# Mutating a nanobody against pseudouridine synthase

The nanobody covers a mostly helical surface of pseudouridine synthase, where two helical stretches and a nearby loop present charged side chains among small hydrophobic patches. All structures here are computed, and every statement about binding rests on a predicted score for the interface, with nothing measured.

Target sequence: MPHLRFRAVDPQTVQTLSKPLIDELKPLMDCPREDFTFEYIYSTFFHEGEVSSAYPFVEVLWFDRGQEVQDAVAKVVTSQVRGVIGEDVDVAVIFTALDAKGYYDNGEHY

Starting nanobody: EVQLVESGGGVVQPGGSLRLSCVASRIDVRYSVFAWYRQTPGNQRDWLATILPKGRAFYADSVKGRFTVSRDNAKNTVYLQMNSLRPEDTALYYCRDYEYNYWGQGTLVTVSS

A model of the two together, with the target as the first chain:
Amino acid sequence: MPHLRFRAVDPQTVQTLSKPLIDELKPLMDCPREDFTFEYIYSTFFHEGEVSSAYPFVEVLWFDRGQEVQDAVAKVVTSQVRGVIGEDVDVAVIFTALDAKGYYDNGEHY
Amino acid sequence: EVQLVESGGGVVQPGGSLRLSCVASRIDVRYSVFAWYRQTPGNQRDWLATILPKGRAFYADSVKGRFTVSRDNAKNTVYLQMNSLRPEDTALYYCRDYEYNYWGQGTLVTVSS
Repeated sequence: MPHLRFRAVDPQTVQTLSKPLIDELKPLMDCPREDFTFEYIYSTFFHEGEVSSAYPFVEVLWFDRGQEVQDAVAKVVTSQVRGVIGEDVDVAVIFTALDAKGYYDNGEHY
Repeated sequence: EVQLVESGGGVVQPGGSLRLSCVASRIDVRYSVFAWYRQTPGNQRDWLATILPKGRAFYADSVKGRFTVSRDNAKNTVYLQMNSLRPEDTALYYCRDYEYNYWGQGTLVTVSS
């Protein structure tokens, strides 16, 4: 943990981001590099009955580090995604703060 | 339009110090996240340091303890103080704002005897 899920971003883009994002997010989140997971999620999007191009949608699953860090992480993720796919692209970032007692690793919670 | 102008680069001997400046226009440094990066020929830009609006700063392991990021709100300027410089610190140094994702033009630092 942390775990980043990417929708509407091709797998090559996720691969490209997976090192520079750790470099910058590791100190912000105070986590070992080994704890980061970057997951590509294939999705089909629809709008008004048609297949739609979506917008990059990034879900950050993490143990909370406070609002100031969360704001910085959102800005870093947004900026790095745009640096690869375009500065005029809308990027959504959402956070799911995990409860330690709800997160089980090998059958035991934190 | 946001502009970031880096300055303060130059030639310095190993062990020396430099202070880089990033003067921002049309963005208030008090309310934005700023970072410093560097780039050597043929390589991607490497992240070095980030400063948050409230002044907390974060550093890459390669520069922690030697480099310090700061800002002067009155001059709308972000600084990178570089101490104990090594030949591997030779690079083009850029500042970046995360509000509008602008980069400066870069300032060259050369560390050689």

Each step mutates the working design, which is the best sequence so far.

## Y98E

Y98E, in CDR3, is predicted to weaken binding severely. The binder's Tyr98 hydrogen-bonds to target Glu24 and lies against Glu24, Lys75, Val76 and Ser79. With glutamate, the nanobody cannot be placed reliably. Losing the ring and bringing a negative charge near Glu24 are both plausible causes. Tyr98 stays.

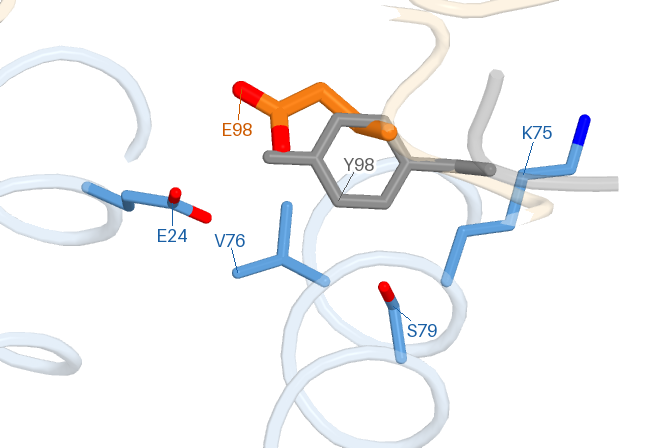
Y98E with target Glu24, Lys75, Val76 and Ser79, showing the old side chain in gray, the new in orange and target residues in blue. Here and below, any dashes link polar atoms that lie close in one sampled model; the text counts only contacts that most of the models share.

## R56V

R56V, in CDR2, gives a far poorer predicted binder. The binder's Arg56 forms a salt bridge with target Glu68, which a short, neutral valine cannot replace. No dependable complex emerges, and the mutation is dropped.

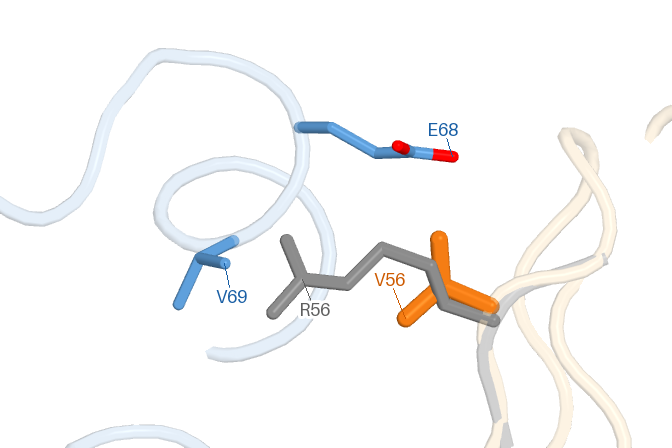
R56V beside target Glu68 and Val69.

## Y31D and E99D

Together, Y31D in CDR1 and E99D in CDR3 are predicted to improve binding. The binder's Tyr31 has no stable partner, whereas Asp31 grazes target Lys75. At position 99, the shorter aspartate preserves the salt bridge to that lysine. Extra negative charge near Lys75 may help, but neither mutation can be credited separately. Both enter the working design.

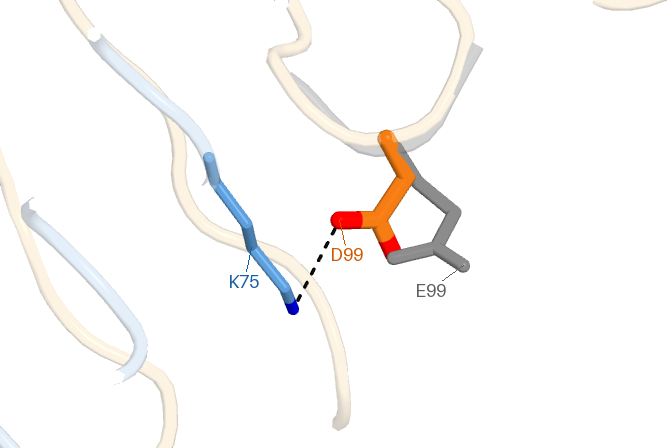
E99D beside target Lys75.

## V29L and R96I

With V29L in CDR1 and R96I in CDR3, the nanobody is predicted to bind better. Binder position 29 makes no lasting target contact with either side chain. Arg96 hydrogen-bonds to target Ser79, including its backbone, while Ile96 only brushes it. These contacts do not explain the gain. Both mutations are carried forward.

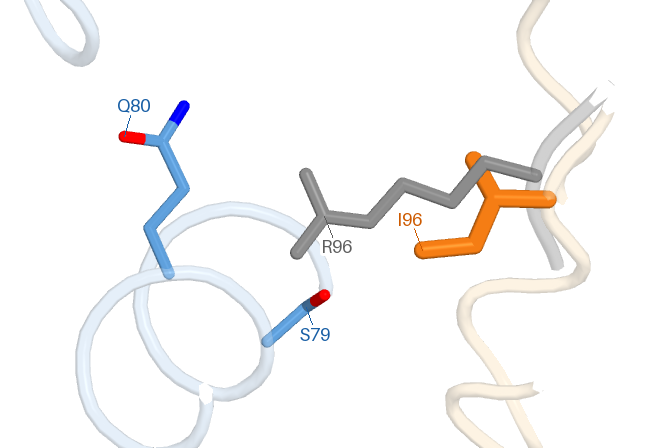
R96I with target Ser79 and Gln80.

## Y98N

Y98N is far inferior by the score. The binder gives up the tyrosine that bonds to target Glu24 and covers Lys75, Val76 and Ser79, and its placement becomes uncertain. Since neutral asparagine fails as glutamate does, lost reach and aromatic surface are a likelier shared cause than charge. Tyr98 is retained.

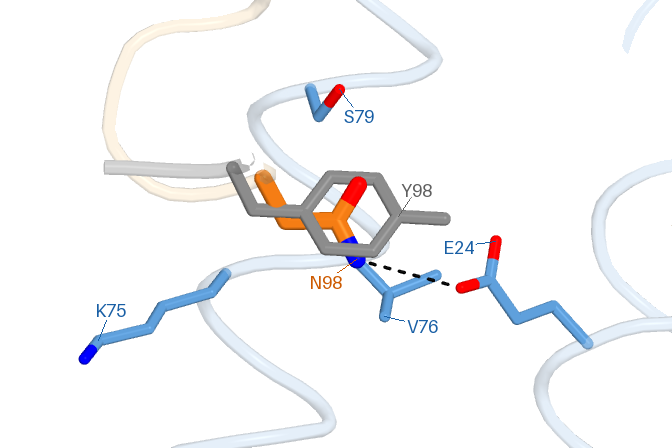
Y98N among target Glu24, Lys75, Val76 and Ser79.

## V33A and F58L

Combining V33A in CDR1 with F58L in CDR2 is predicted to impair binding greatly. The binder's Val33 rests against target Lys75, a contact that alanine loses, and binder Asp99 also stops packing against that lysine. Leucine at position 58 still meets target Pro27 and Leu28, as phenylalanine does. Thinner packing at either site could be responsible, and the pair is discarded.

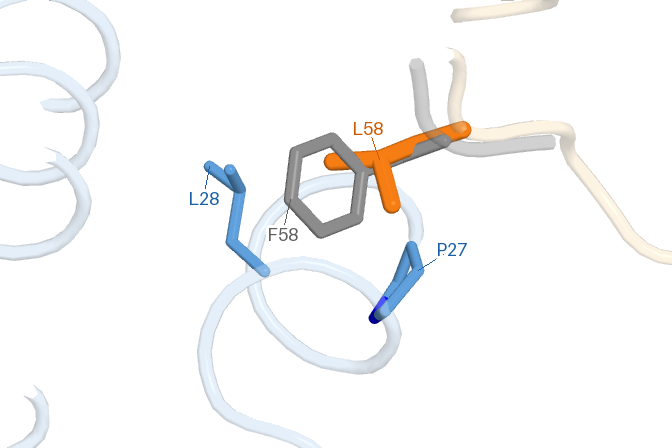
F58L beside target Pro27 and Leu28.

## D31R

D31R leaves predicted binding about the same. In this comparison, binder residue 31 hydrogen-bonds to target Lys75 through its backbone, before and after mutation. Tolerance of a reversed charge argues against an important electrostatic role for Asp31, which remains in the working design.

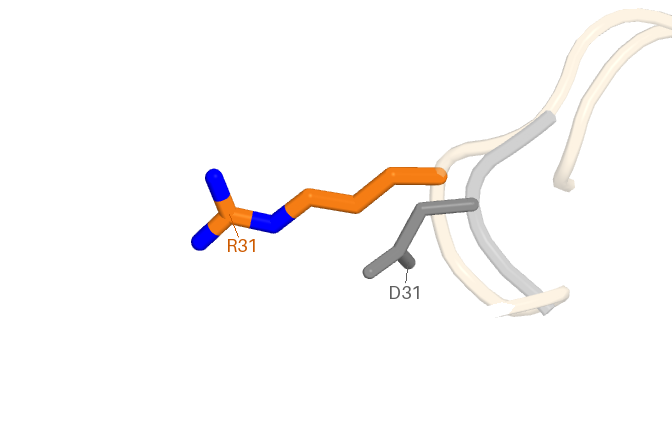
D31R, with no target residue near enough to draw.

## K54W

The CDR2 mutation K54W is predicted to bind worse than the working design. The binder's Lys54 only skims target Glu68, while tryptophan packs against it and adds a backbone hydrogen bond. A positive charge near this glutamate may be worth more than the added contact. Lys54 stays.

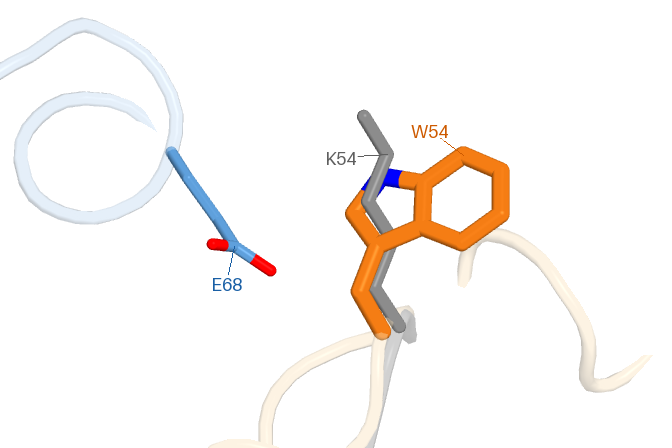
K54W beside target Glu68.

## L52F and N101Y

L52F in CDR2 and N101Y in CDR3 make a much poorer predicted binder. The binder's Leu52 sits against target Glu68, and its Asn101 hydrogen-bonds to target Ser79 and Glu87. The double mutant has no trustworthy docked arrangement. Either aromatic ring might crowd its site, but their effects cannot be separated, and neither is kept.

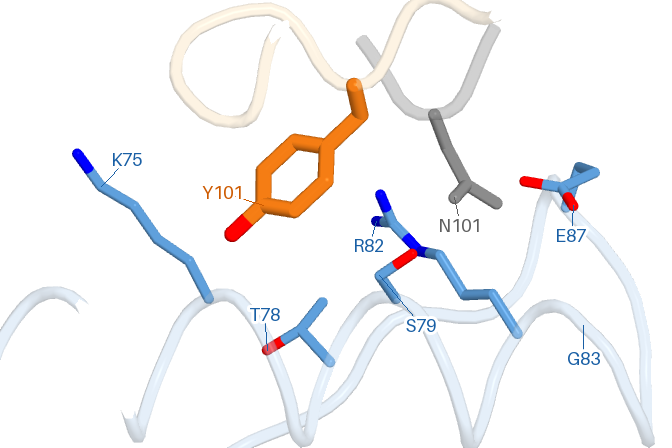
N101Y with nearby target residues, including Ser79, Arg82 and Glu87.

## S32H and I96R

S32H in CDR1, paired with the reversion I96R, is roughly level by the score. The binder's His32 gains a faint contact with target Lys75 that serine lacks, and Arg96 recovers a hydrogen bond to target Ser79. The additions bring no net predicted benefit, so the working design keeps Ser32 and Ile96.

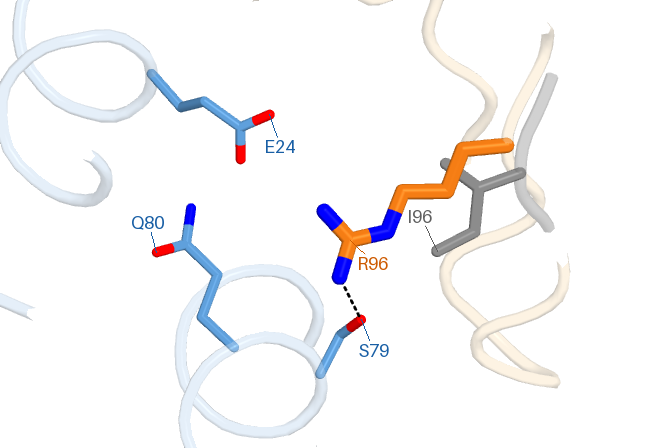
I96R with target Glu24, Ser79 and Gln80.

## R56V and I96Q

R56V with I96Q is predicted to weaken binding. Here the binder's Arg56 only lightly contacts target Glu68 and Val69, and valine loses even that. Gln96 turns a marginal contact with target Ser79 into a hydrogen bond, while binder Asn101 stops packing on that serine. The earlier R56V result makes the lost arginine the likelier cause, though this step does not isolate it. Both mutations are dropped.

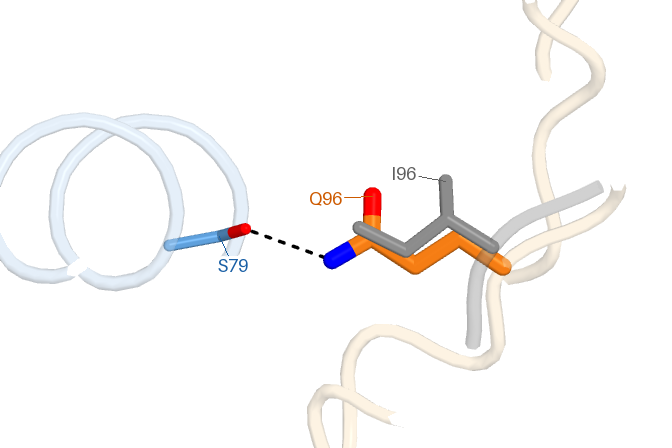
I96Q beside target Ser79.

## D31I

Predicted binding is essentially unchanged by D31I. The binder's backbone hydrogen bond to target Lys75 persists, which may be why acidic, basic and hydrophobic side chains all fare alike here. Asp31 stays.

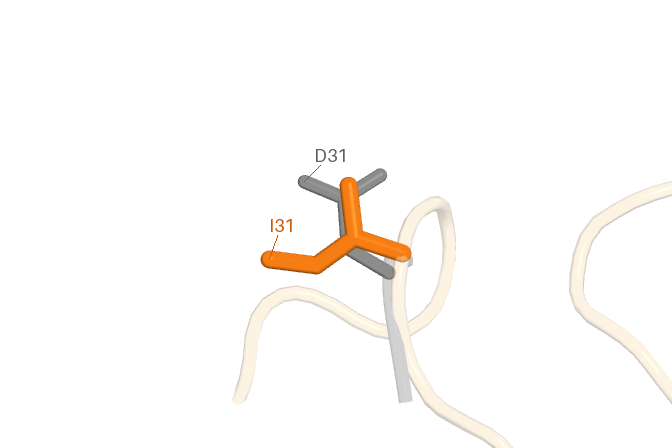
D31I, with no target residue within drawing range.

## V33M

V33M is superior by the score. The binder's Val33 contacts target Lys75, and methionine extends that packing to Ala72. Its long, flexible side chain probably fills space beside the small alanine and along the lysine's hydrocarbon stem. Although binder Asn101 loses its packing against target Ser79, Met33 joins the working design.

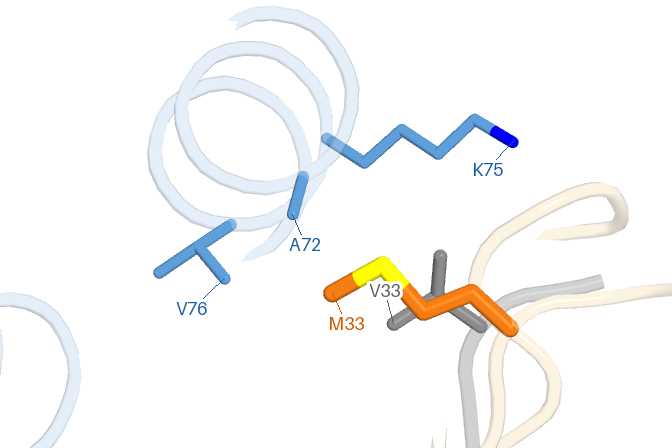
V33M with target Ala72, Lys75 and Val76.

## L52D

L52D is predicted to impair binding sharply. The binder's Leu52 leans on target Glu68, whereas aspartate holds no stable contact. Binder Lys54 gains a salt bridge to Glu68, but this does not compensate. Lost packing and repulsion between the acids are reasonable explanations, and Leu52 is retained.

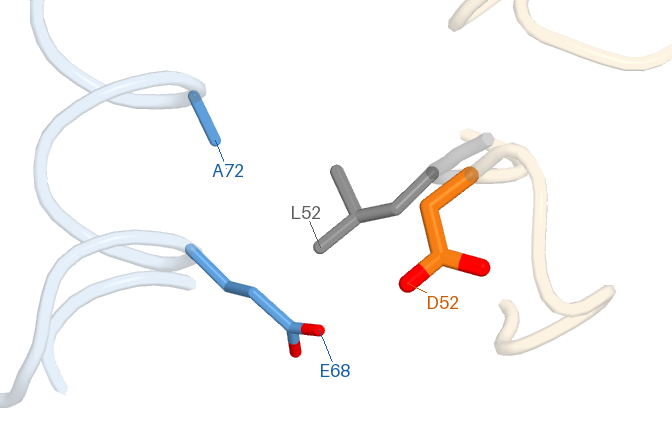
L52D beside target Glu68 and Ala72.

## M33F

With M33F, the nanobody is predicted to bind far worse. Phenylalanine keeps methionine's contacts with target Ala72 and Lys75 and adds Val76, but the salt bridge from binder Arg56 to target Glu68 disappears. The rigid ring may shift the nanobody enough to disturb CDR2. Met33 stays.

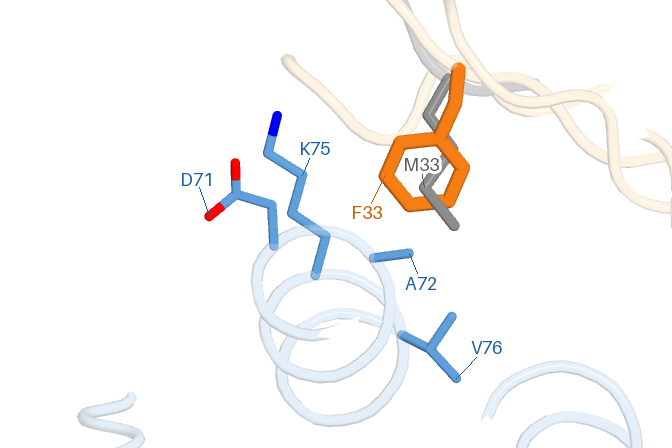
M33F among target Asp71, Ala72, Lys75 and Val76.

## M33W

M33W is greatly inferior by the score and is not kept. The binder's Met33 fits against target Ala72 and Lys75, while tryptophan yields no reliable complex. Together with the phenylalanine result, this suggests too little room for an aromatic ring.

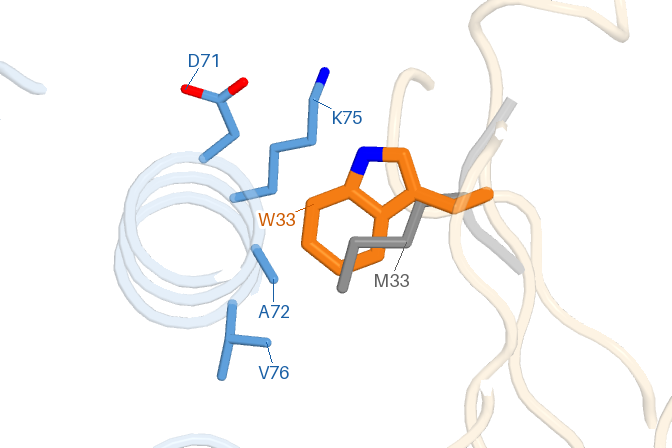
M33W among target Asp71, Ala72, Lys75 and Val76.

## The final design: V29L, Y31D, V33M, R96I and E99D

The best design overall carries these five mutations. It is a far better predicted binder than the starting nanobody, and its interface is modelled with confidence.

Final sequence: EVQLVESGGGVVQPGGSLRLSCVASRIDLRDSMFAWYRQTPGNQRDWLATILPKGRAFYADSVKGRFTVSRDNAKNTVYLQMNSLRPEDTALYYCIDYDYNYWGQGTLVTVSS

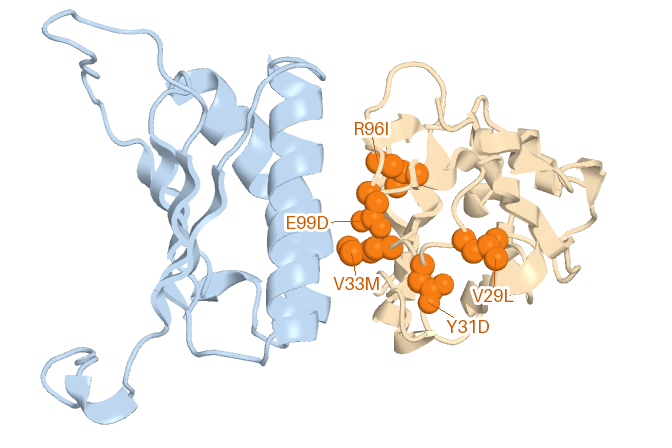
The final complex, with the target in pale blue, the binder in pale orange and side chains that differ from the start as orange spheres.

## What this target wants from a binder

The predictions favor tyrosine at binder position 98, where it spans both helical stretches by bonding to target Glu24 and covering Lys75, Val76 and Ser79. They favor flexible, hydrophobic methionine at position 33, against target Ala72 and Lys75. Around target Glu68, the preferred binder residues are Leu52 for packing, Arg56 for a salt bridge and Lys54 nearby.

Other contacts in the final model are not tested in isolation. Binder Asp99 pairs with target Lys75, and binder Asn101 hydrogen-bonds to target Ser79 and Glu87. The binder's aromatic Trp47 and Phe58 cover the patch around target Pro27, while its Tyr37 bonds to target Glu24. Binder position 31 accepts varied chemistry, and position 96 appears not to need a hydrogen bond.

The predictions disfavor short polar residues at binder position 98, aromatic rings at 33, aspartate at 52, tryptophan at 54 and valine at 56. Added contacts alone are a poor guide, since both K54W and M33F gain some and are predicted to bind worse.